# Heavy- and light-chain edits in an antibody Fv against a DUF2322 family protein from Gammaproteobacteria

Target, DUF2322 family protein: MAQNNFGAGFAQLSDCSHLSQLSLHNFTTNSTHIVPNTPGKQASCKIFYAISRNPEQHITALEARQGLILFGDYVTEERAHANTHPNIRVLLNIIKNNEVWTVTPS

Starting antibody Fv, each chain numbered sequentially from its first residue: VH: QVQLQESGPGLVAPSQSLSITCTVSGFSLTERIVNWVRQPPGKGLEWLGMILRNGNTDYNSALKSRLSISKDNSKSQVFLKMNSLHTDDTARYYCARDSIEGMSYWGQGTTLTVSS VL: DIVLTQSPASLSASVGETVTITCRASGNIYGFLAWYQQKQGKSPQLLVYYANILADGVPSRFSGSGSGTQYSLKINSLQPEDFGSYYCQHYEELPETFGGGTKLEIK

Backbone model:
């Protein structure tokens, strides 16, 4: 099953069917990344929503690591072939560049 | 339960080719990534390469010209082929399931001896 | 390719002692490091991933730490079953590489 590629905790994530997208804002560079809640992107939406549920709605390196754990084997695919999974690349860059992002659900 | 099991020829002459099969159960090769790792007698672990869900591969830089990894998803088998064998290729060969959480599942390994 | 240098290459210790094994990377690996234990004649077993997260079923006397290029595995209160070889491995980029190993022997 496709969900077997995800990591521990993915199956317990809250549903985000009430959302149309997540807006991710890089606090450091003032740039934006959109995670749409469309077919093929629902897993990314669930993961980013889950890891940003903290008082500041931030994703730092700590939350990004949790996101990578949830993405499971898809992370290895992105490492093998860059930009196969752009949402995973965002998390990898947060870790490598020590970035801070905020998440605005809509 | 997840299992991996290697099988190979045991003994091969120098300059010949190696083919080792990893048979997996408890997961689908369409959903998981498999690594190959070897260990010469008395020495450390050496990563050989991996095969991704879609069949794409990546290899150890020093061995790349001699290695080929492929799979048959319907038979749950991953294949390691190595050409132009040297006595230095004598090792125990393992397959292991990859994940971002490391390689938690390994086969028992199969020993290859390259000797004339 | 990122090279991992383990030290020491070998180590003798007694049951009940605490030991530390180090792994230095030739470039920043951002915590994408795993530790494996291999008992003689057996397949490697995962101990730690992401530098400091214990794999399922691993006793709490094991701990990983480090960041950047410097990482450590600590084994508190050694038990008889802890003797064997230990390997670090990075997965920051491909190719993945292993450290040269540390052999931990009973004194």
């Amino acid at each position: 099953m496709a969900q077997n590629n995800f990591g521990a905790g993915f199956a317990q994530l809250s549903d985000c069917s009430h959302l149309s997208q997540l807006s991710l804002h890089n606090f450091t560079t003032n740039s934006t990344h959109i995670v749409p809640n469309t077919p093929g992107k629902q897993a990314s939406c669930k993961i980013f929503y889950a890891i940003s549920r903290n008082p500041e709605q931030h994703i730092t390196a700590l939350e990004a690591r949790q996101g990578l754990i949830l993405f499971g084997d898809y992370v290895t695919e992105e490492r093998a072939h860059a930009n196969t999974h752009p949402n995973i690349r965002v998390l990898l860059n947060i870790i490598k560049n020590n970035e801070v992002w905020t998440v605005t659900p809509s | 339960q997840v299992q991996l099991q290697e099988s190979g020829p045991g003994l091969v002459a120098p300059s010949q080719s190696l083919s080792i099969t990893c048979t997996v159960s408890g997961f689908s090769l369409t959903e998981r990534i498999v690594n190959w790792v070897r260990q010469p007698p008395g020495k450390g672990l050496e990563w050989l390469g991996m095969i991704l869900r879609n069949g794409n591969t990546d290899y150890n830089s020093a061995l790349k010209s001699r290695l080929s990894i492929s799979k048959d998803n319907s038979k749950s088998q991953v294949f390691l082929k190595m050409n132009s064998l040297h006595t230095d290729d004598t090792a125990r060969y393992y397959c292991a399931r990859d994940s971002i959480e490391g390689m938690s599942y390994w086969g028992q390994g199969t020993t290859l001896t390259v000797s004339s | 390719d990122i090279v991992l240098t383990q030290s020491p290459a070998s180590l003798s210790a007694s049951v009940g002692e605490t030991v530390t094994i180090t792994c230095r990377a030739s470039g920043n690996i951002y915590g994408f490091l795993a530790w494996y234990q291999q008992k003689q004649g057996k397949s490697p077993q995962l101990l730690v991933y992401y530098a400091n997260i214990l794999a399922d079923g691993v006793p709490s006397r094991f701990s990983g730490s480090g960041s950047g290029t410097q990482y450590s595995l600590k084994i508190n209160s050694l038990q008889p079953e802890d003797f064997g070889s230990y390997y670090c491995q990075h997965y920051e980029e491909l190719p993945e590489t292993f450290g040269g190993g540390t052999k931990l022997e009973i004194k």

All structures and binding outcomes described here were computed; none was measured.

## Heavy-chain D98L and S99N

The first design joined two neighbouring edits in the third heavy-chain loop (CDR-H3), D98L and S99N. Together they were expected to enhance affinity, and both were carried forward into the working design. Heavy-chain Asp98 had hydrogen-bonded to target Thr76, while Ser99 had only come near target Asp73. Neither Leu98 nor Asn99 made a lasting contact of its own, so the contacts do not account for the gain. One possible inference is that a negative charge at position 98 was unwelcome close to the acidic Asp73.

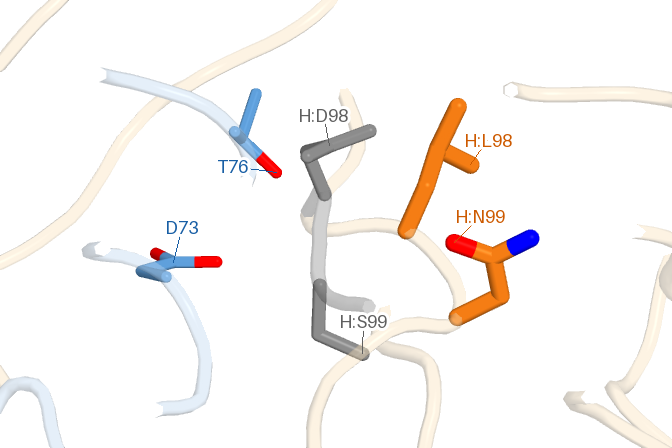
Heavy-chain D98L and S99N near target Asp73 and Thr76, with the old side chains in gray, the new ones in orange and the target's residues in blue. In every panel, a dashed line is a polar contact in that particular model; the text goes by what most predictions agree on, which may be fewer bonds.

## Heavy-chain I33Y with light-chain F32I

This design changed one residue in each chain: heavy-chain I33Y in CDR-H1 and light-chain F32I in CDR-L1. The pair was predicted to weaken binding by a large margin, and the working design stayed as it was. Heavy-chain Tyr33 still packed against target Asp73 and Thr76 and added a hydrogen bond to Thr76, but the backbone hydrogen bond from position 33 to Asp73 was gone. Light-chain Phe32 had covered target Leu68, Arg79, Leu92 and Ile95; Ile32 kept only Arg79. The smaller, non-aromatic side chain may have left that greasy patch exposed, although the two edits were not separated.

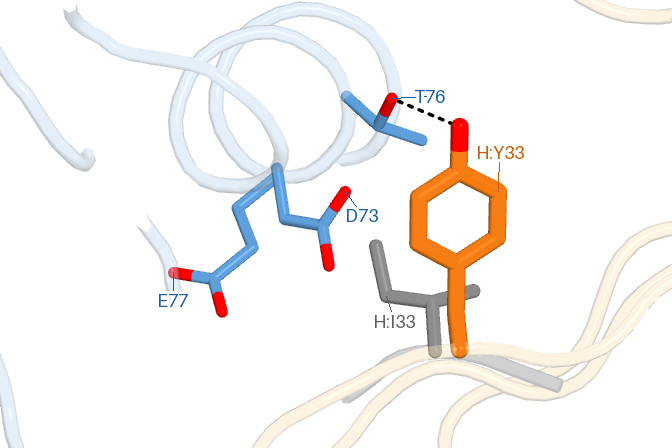
Heavy-chain I33Y beside target Asp73, Thr76 and Glu77.

## Heavy-chain R53K and D58E

Both edits here kept the charge of the original residue in CDR-H2. R53K with D58E was predicted to be harmless but brought no improvement, so neither was kept. Heavy-chain Arg53 had packed on target Asn5, Tyr74 and Glu77, with a salt bridge to Glu77. Lys53 held that salt bridge and formed another with Asp73, but lost the packing on Asn5 and Tyr74. Glu58 gained packing on target Ala80 and a hydrogen bond to His81. The retained positive charge near Glu77 may explain why so little changed.

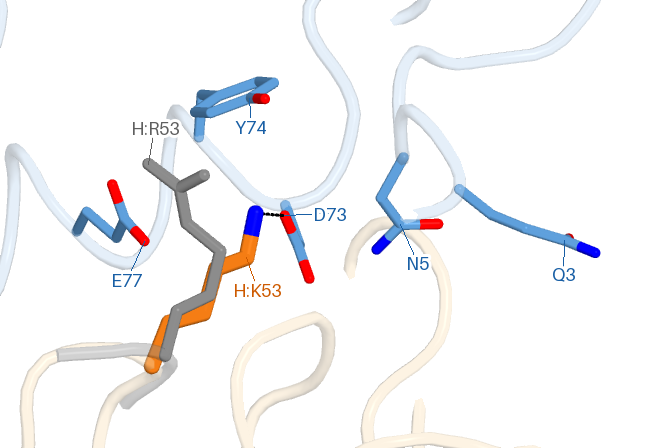
Heavy-chain R53K among target Gln3, Asn5, Asp73, Tyr74 and Glu77.

## Heavy-chain I33W with light-chain Y50W

Two tryptophans entered at once, through heavy-chain I33W in CDR-H1 and light-chain Y50W in CDR-L2. The design was expected to be a much weaker binder, and the working design was retained. Trp33 still packed on target Asp73 and Thr76 but lost the backbone hydrogen bond to Asp73. Light-chain Trp50 touched the same target residues as Tyr50 had: Arg65, Leu68 and Ile69. The contacts thus show little that would explain so large a loss. Crowding by the bulkier side chains is a reasonable guess, but which position suffered cannot be told.

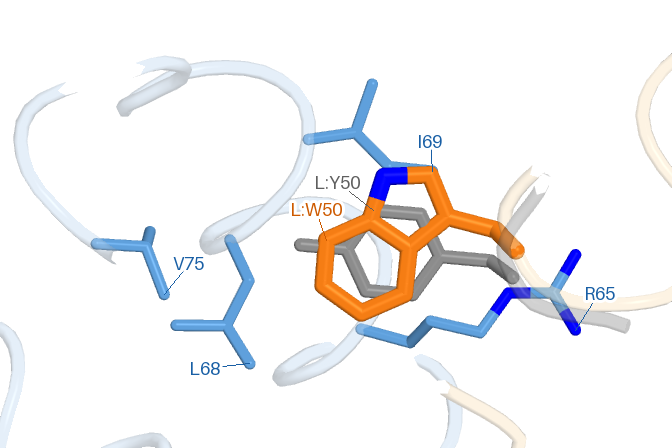
Light-chain Y50W near target Arg65, Leu68, Ile69 and Val75.

## Heavy-chain E101P with light-chain Y50A

Heavy-chain E101P in CDR-H3 was paired with light-chain Y50A in CDR-L2. The predicted effect was close to neutral, and the working design did not change. At this stage heavy-chain Glu101 merely grazed target Ala8; Pro101 packed on Gly7 instead. Light-chain Tyr50 had rested on target Arg65, Leu68 and Ile69, and Ala50 gave up all of that contact. The small overall change suggests that the Tyr50 packing contributed little, unless Pro101 made up for its loss.

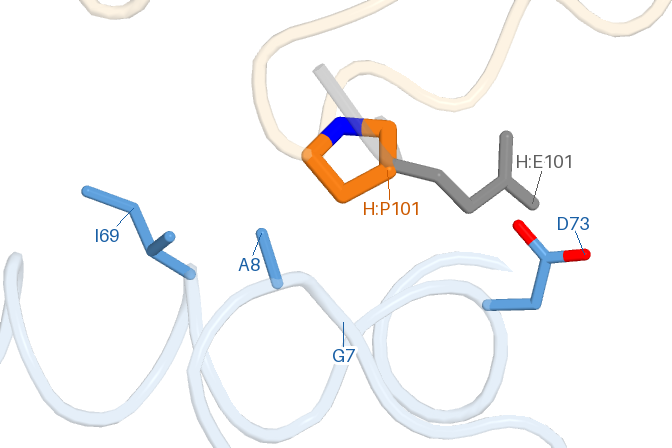
Heavy-chain E101P near target Gly7, Ala8, Ile69 and Asp73.

## Heavy-chain R32Y

A single edit, R32Y in CDR-H1, replaced a charged side chain with an aromatic one that can still hydrogen-bond. It was predicted to be harmless, neither better nor worse than the working design, and was set aside. Heavy-chain Arg32 had hydrogen-bonded to the backbone of target Asn4 and packed on Asn5. Tyr32 kept the bond to the Asn4 backbone and packed on Asn4 itself. That shared hydrogen bond probably explains the tie, and it suggests that a positive charge was not essential here.

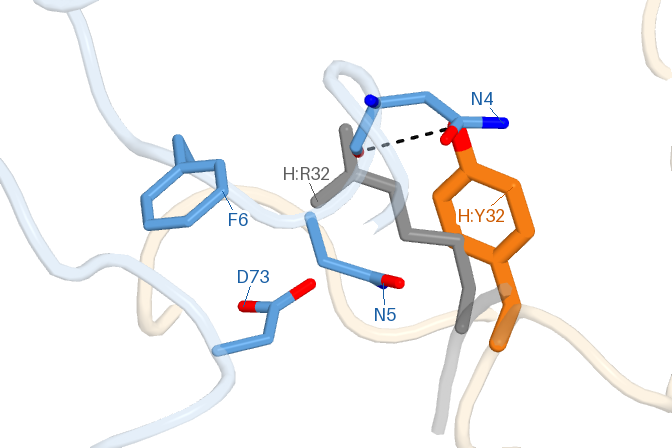
Heavy-chain R32Y near target Asn4, Asn5, Phe6 and Asp73.

## Heavy-chain M50N with light-chain Y30E

Here heavy-chain M50N in CDR-H2 accompanied light-chain Y30E in CDR-L1. Binding was predicted to weaken severely, and neither edit was kept. Heavy-chain Met50 had packed on target Thr76, whereas Asn50 scarcely reached it. Light-chain Glu30 still lay against target Lys96, as Tyr30 had, but the neighbouring salt bridge from light-chain Glu92 to Lys96 disappeared. Replacing a hydrophobic side chain and an aromatic one with polar or charged groups probably cost packing, though the design cannot say which replacement mattered more.

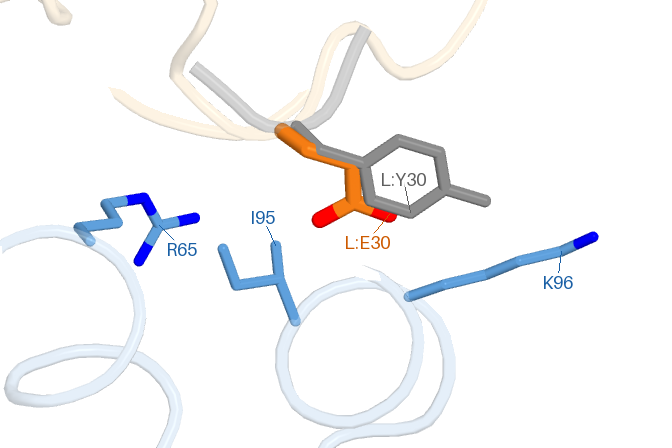
Light-chain Y30E near target Arg65, Ile95 and Lys96.

## Heavy-chain T30L and E31Q

These two adjacent edits, T30L and E31Q, sat in CDR-H1 at the edge of the interface. Together they left predicted binding about level, and the working design stood. Position 30 had no lasting contact with the target as either threonine or leucine. Heavy-chain Glu31 had lightly touched target Asn4 and Asn5; Gln31 packed on Asn4. Since uncharged Gln31 stayed beside the target's polar loop, the negative charge of Glu31 was probably not needed.

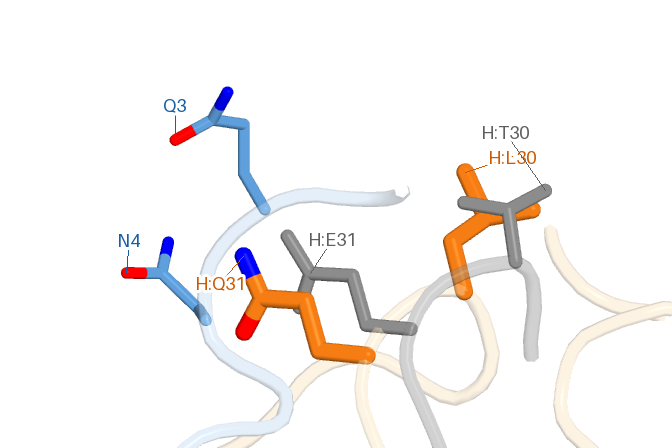
Heavy-chain T30L and E31Q near target Gln3 and Asn4.

## Light-chain E92D

E92D shortened an acidic side chain in CDR-L3 while preserving its charge. The edit was expected to leave affinity nearly unchanged and was not adopted. Light-chain Glu92 had formed a salt bridge with target Lys96, and its backbone had hydrogen-bonded to Arg79. Asp92 kept the salt bridge but not the backbone bond. Conserved charge beside the lysine fits the flat result, and the lost backbone bond seems to have carried little weight.

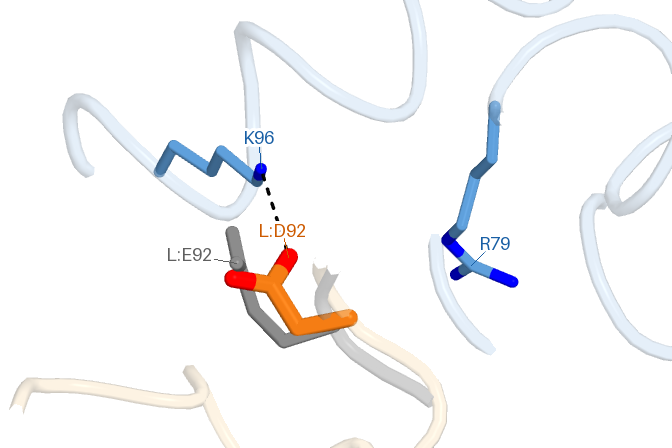
Light-chain E92D near target Arg79 and Lys96.

## Heavy-chain I33E with light-chain L94F

An acidic residue entered CDR-H1 through heavy-chain I33E, alongside light-chain L94F in CDR-L3. The combined effect was predicted to be harmful, and the working design was left alone. Heavy-chain Ile33 had packed on target Asp73 and Thr76; Glu33 lost that packing and placed a negative charge close to the like-charged Asp73. Light-chain Phe94, by contrast, kept Leu94's packing on target Ala80 and added Arg79. Repulsion at position 33 is the likeliest reason for the loss, but Phe94 was not tested alone.

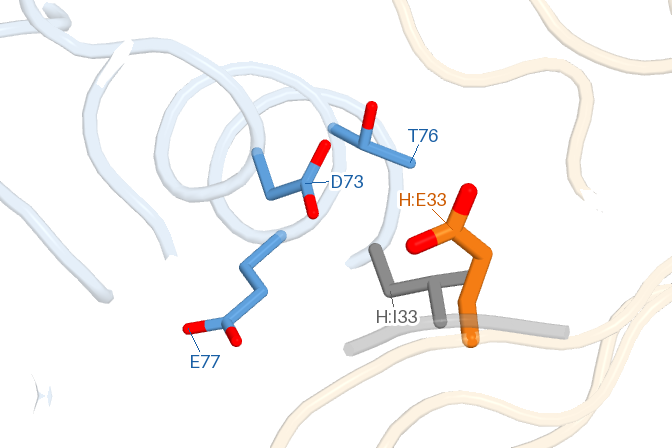
Heavy-chain I33E near target Asp73, Thr76 and Glu77.

## Heavy-chain I33K with light-chain Y30D

This design put the opposite charge at the same heavy-chain position, I33K, together with light-chain Y30D in CDR-L1. It was expected to be a far weaker binder, so the working design remained. Lys33 packed on target Asp73 and Thr76, formed a salt bridge with Asp73 and hydrogen-bonded to Thr76. Light-chain Tyr30 had packed on target Lys96; Asp30 left it for Ile95 and made a backbone hydrogen bond to Arg65, while the salt bridge from light-chain Glu92 to Lys96 was lost. The new contacts at position 33 evidently did not rescue the pair, perhaps because burying a charge there is costly.

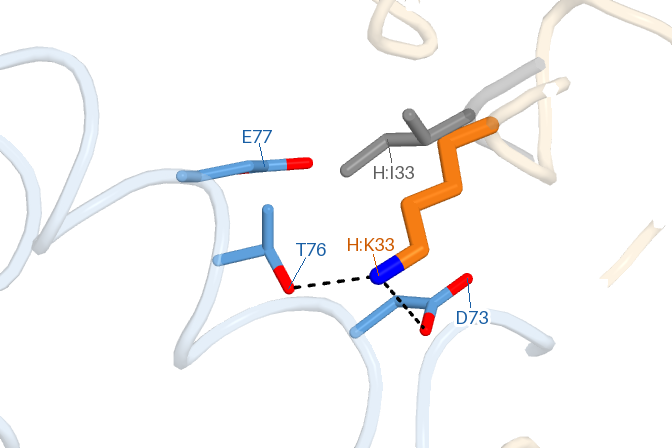
Heavy-chain I33K near target Asp73, Thr76 and Glu77.

## Light-chain E92Q

E92Q removed the negative charge from CDR-L3 altogether. Even so, the predicted effect was about neutral, and Glu92 was retained. Light-chain Gln92 made only passing contact with target Arg79 and Lys96, where Glu92 had formed a backbone hydrogen bond and a salt bridge respectively. The salt bridge to Lys96 therefore appears dispensable, possibly because the cost of stripping water from two charges offsets much of their attraction.

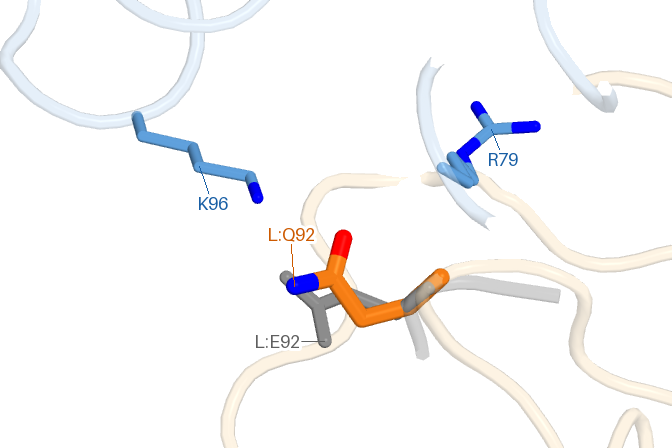
Light-chain E92Q near target Arg79 and Lys96.

## Heavy-chain R32N

R32N gave CDR-H1 a short, uncharged side chain at a position where tyrosine had also been tried. It was predicted to be harmless, without a gain to justify keeping it. Heavy-chain Arg32 had hydrogen-bonded to the backbone of target Asn4 and packed on Asn5. Asn32 gave up both and hydrogen-bonded to Gln3. The level result suggests that this part of the target, a polar loop, can be met by several polar side chains.

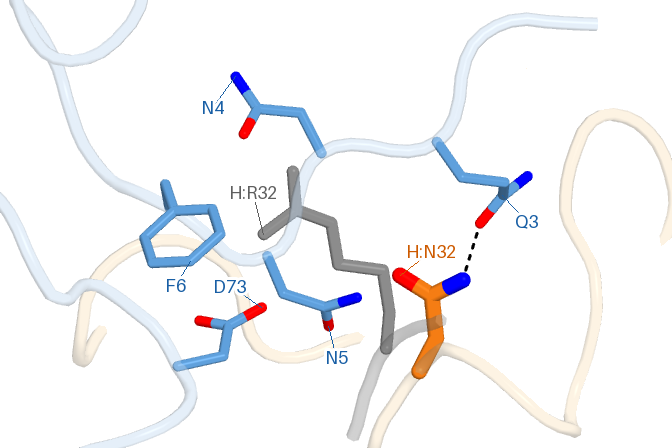
Heavy-chain R32N near target Gln3, Asn4, Asn5, Phe6 and Asp73.

## Light-chain F32Y

In CDR-L1, F32Y kept the aromatic ring and added a hydroxyl group. This single edit was predicted to strengthen binding, and Tyr32 joined the working design. It packed on target Leu68, Arg79 and Ile95, much as Phe32 had, but no longer on Leu92. No new hydrogen bond from Tyr32 was seen. Elsewhere, heavy-chain Arg32 regained a salt bridge with target Asp73, and heavy-chain Leu98 now packed on Asp73. The direct contacts leave the gain largely unexplained; a hydroxyl group tolerating a partly polar setting better than a bare ring is only a possibility.

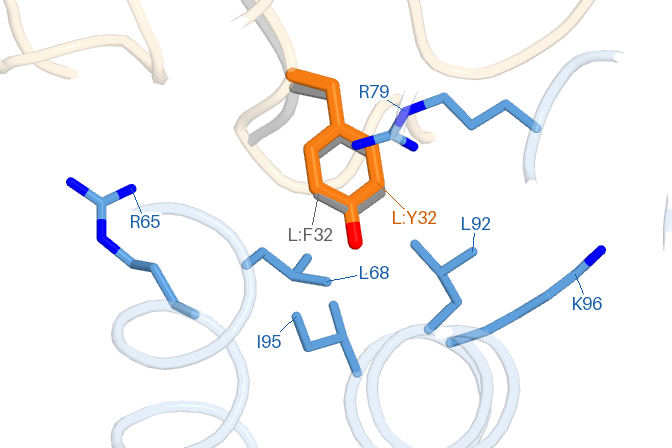
Light-chain F32Y among target Arg65, Leu68, Arg79, Leu92, Ile95 and Lys96.

## Heavy-chain N56S with light-chain N52D

Two polar positions changed here: heavy-chain N56S in CDR-H2 and light-chain N52D in CDR-L2. The design was expected to match the working design, not surpass it, and the edits were dropped. Heavy-chain Ser56 still packed on target His81, as Asn56 had. Light-chain Asn52 had hydrogen-bonded to target Arg65, and Asp52 formed a salt bridge with it. Adding a charge opposite Arg65 thus brought no visible benefit, perhaps because the existing hydrogen bond already served that residue.

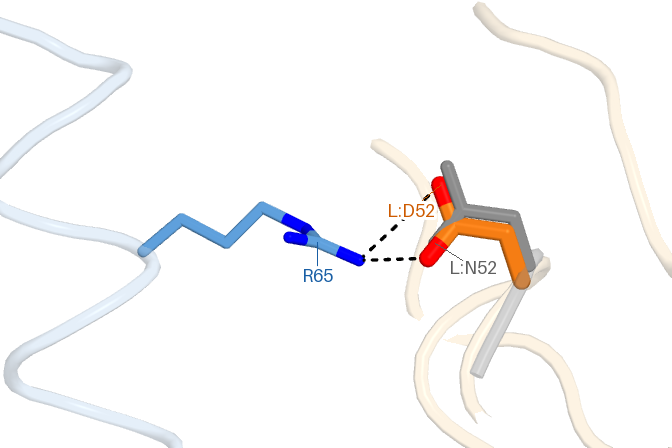
Light-chain N52D near target Arg65.

## Heavy-chain I33V and E101G

This design trimmed two heavy-chain residues, with I33V in CDR-H1 and E101G in CDR-H3. It was predicted to weaken binding greatly, and the working design was kept. Val33 still packed on target Thr76, as Ile33 had. Glu101 had by now become well engaged, with a backbone hydrogen bond to target Asp73, packing on Val75, a hydrogen bond to Thr76 and a salt bridge with Arg79. Gly101 only skimmed Ala8 and Ile69. Losing the acidic side chain opposite Arg79 is the more likely cause, although I33V was not tested by itself.

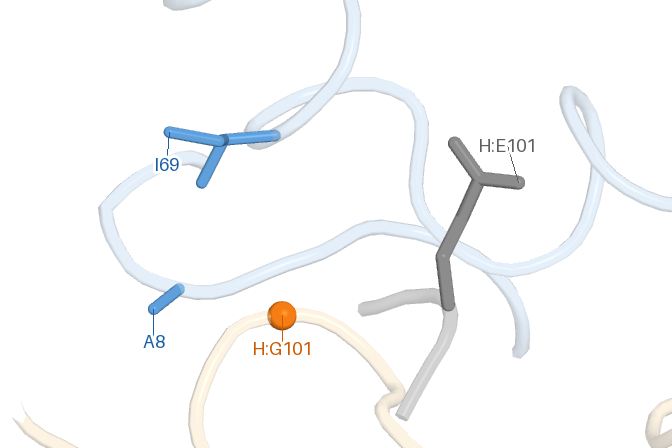
Heavy-chain E101G near target Ala8 and Ile69, with the old binder laid onto the new pose.

## Light-chain L94F and E96Y

Two aromatic residues entered CDR-L3 together, L94F and E96Y. The pair was expected to yield a stronger binder, and both edits were carried forward. Light-chain Leu94 had packed on target Ala80; Phe94 covered Ala80 and Arg79. Glu96 had made no lasting contact, while Tyr96 lightly touched Thr76 and Arg79. More aromatic surface beside Arg79 may have helped, but the share owed to each edit is unknown.

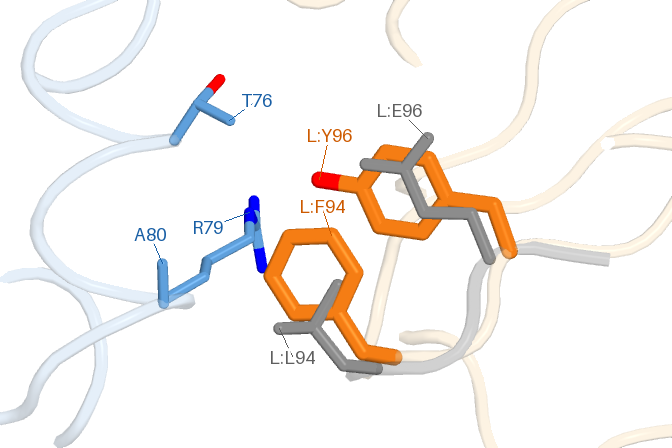
Light-chain L94F and E96Y near target Thr76, Arg79 and Ala80.

## Heavy-chain R32Y and N56S

R32Y returned in CDR-H1, this time with N56S in CDR-H2. The predicted effect was again about neutral, and the working design was unchanged. Heavy-chain Tyr32 preserved the hydrogen bond to the backbone of target Asn4 and the packing on Asn4, but lost Arg32's hydrogen bond to Asn5. Ser56 barely met target His81, where Asn56 had packed and hydrogen-bonded. Neither loss seems to have mattered much, which suggests that these polar contacts at the rim were weak contributors.

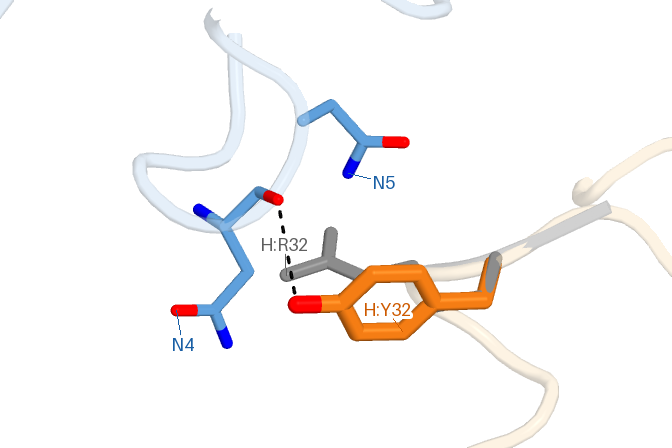
Heavy-chain R32Y near target Asn4 and Asn5.

## The final design

The best design overall was the working design that carried heavy-chain D98L and S99N with light-chain F32Y, L94F and E96Y. It was predicted to be a far stronger binder than the starting design.

Final antibody Fv: VH: QVQLQESGPGLVAPSQSLSITCTVSGFSLTERIVNWVRQPPGKGLEWLGMILRNGNTDYNSALKSRLSISKDNSKSQVFLKMNSLHTDDTARYYCARLNIEGMSYWGQGTTLTVSS VL: DIVLTQSPASLSASVGETVTITCRASGNIYGYLAWYQQKQGKSPQLLVYYANILADGVPSRFSGSGSGTQYSLKINSLQPEDFGSYYCQHYEEFPYTFGGGTKLEIK

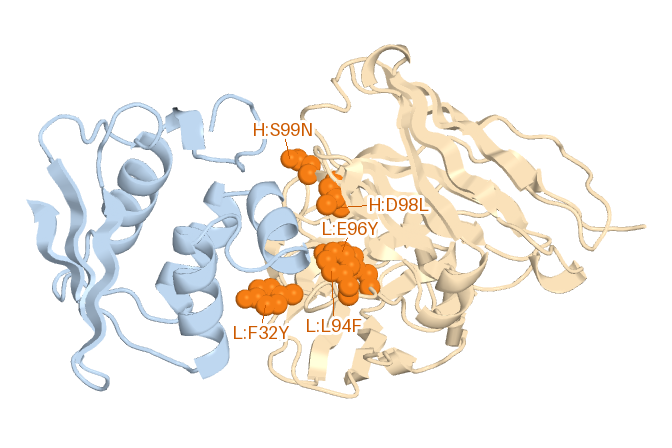
The whole final complex, with the target in pale blue, the binder in pale orange and the side chains that differ from the start as orange spheres.

## What this target wants from a binder

The predictions favored a hydrophobic heavy-chain core against target Thr76. Isoleucine outlasted every replacement at heavy-chain position 33, whether aromatic, charged or merely smaller, though each was tested with a partner edit. Methionine at position 50 also looked preferable to asparagine, with the same reservation. In CDR-H3, Leu98 arrived in a favorable pair, and Glu101 appeared valuable once it engaged Arg79; proline was tolerated there only before that engagement developed.

On the light chain, an aromatic residue at position 32 suited the surface formed by Leu68, Arg79 and Ile95, with tyrosine favored over phenylalanine. Tyr30 looked better than an acidic residue beside Lys96, and aromatic residues at 94 and 96 were favored as a pair near Arg79. At position 50, tyrosine could apparently be lost more safely than enlarged to tryptophan, but neither change was isolated.

Other positions were more forgiving. Heavy-chain position 32 accepted arginine, tyrosine or asparagine against the target's polar loop, and light-chain position 92 did not require its charge. Heavy-chain positions 31, 53 and 56 tolerated the similar polar residues tried. What the predictions advise against is placing charge or extra bulk at heavy-chain position 33, acidic residues at light-chain position 30, or glycine at heavy-chain position 101, and assuming that an added salt bridge will by itself improve binding.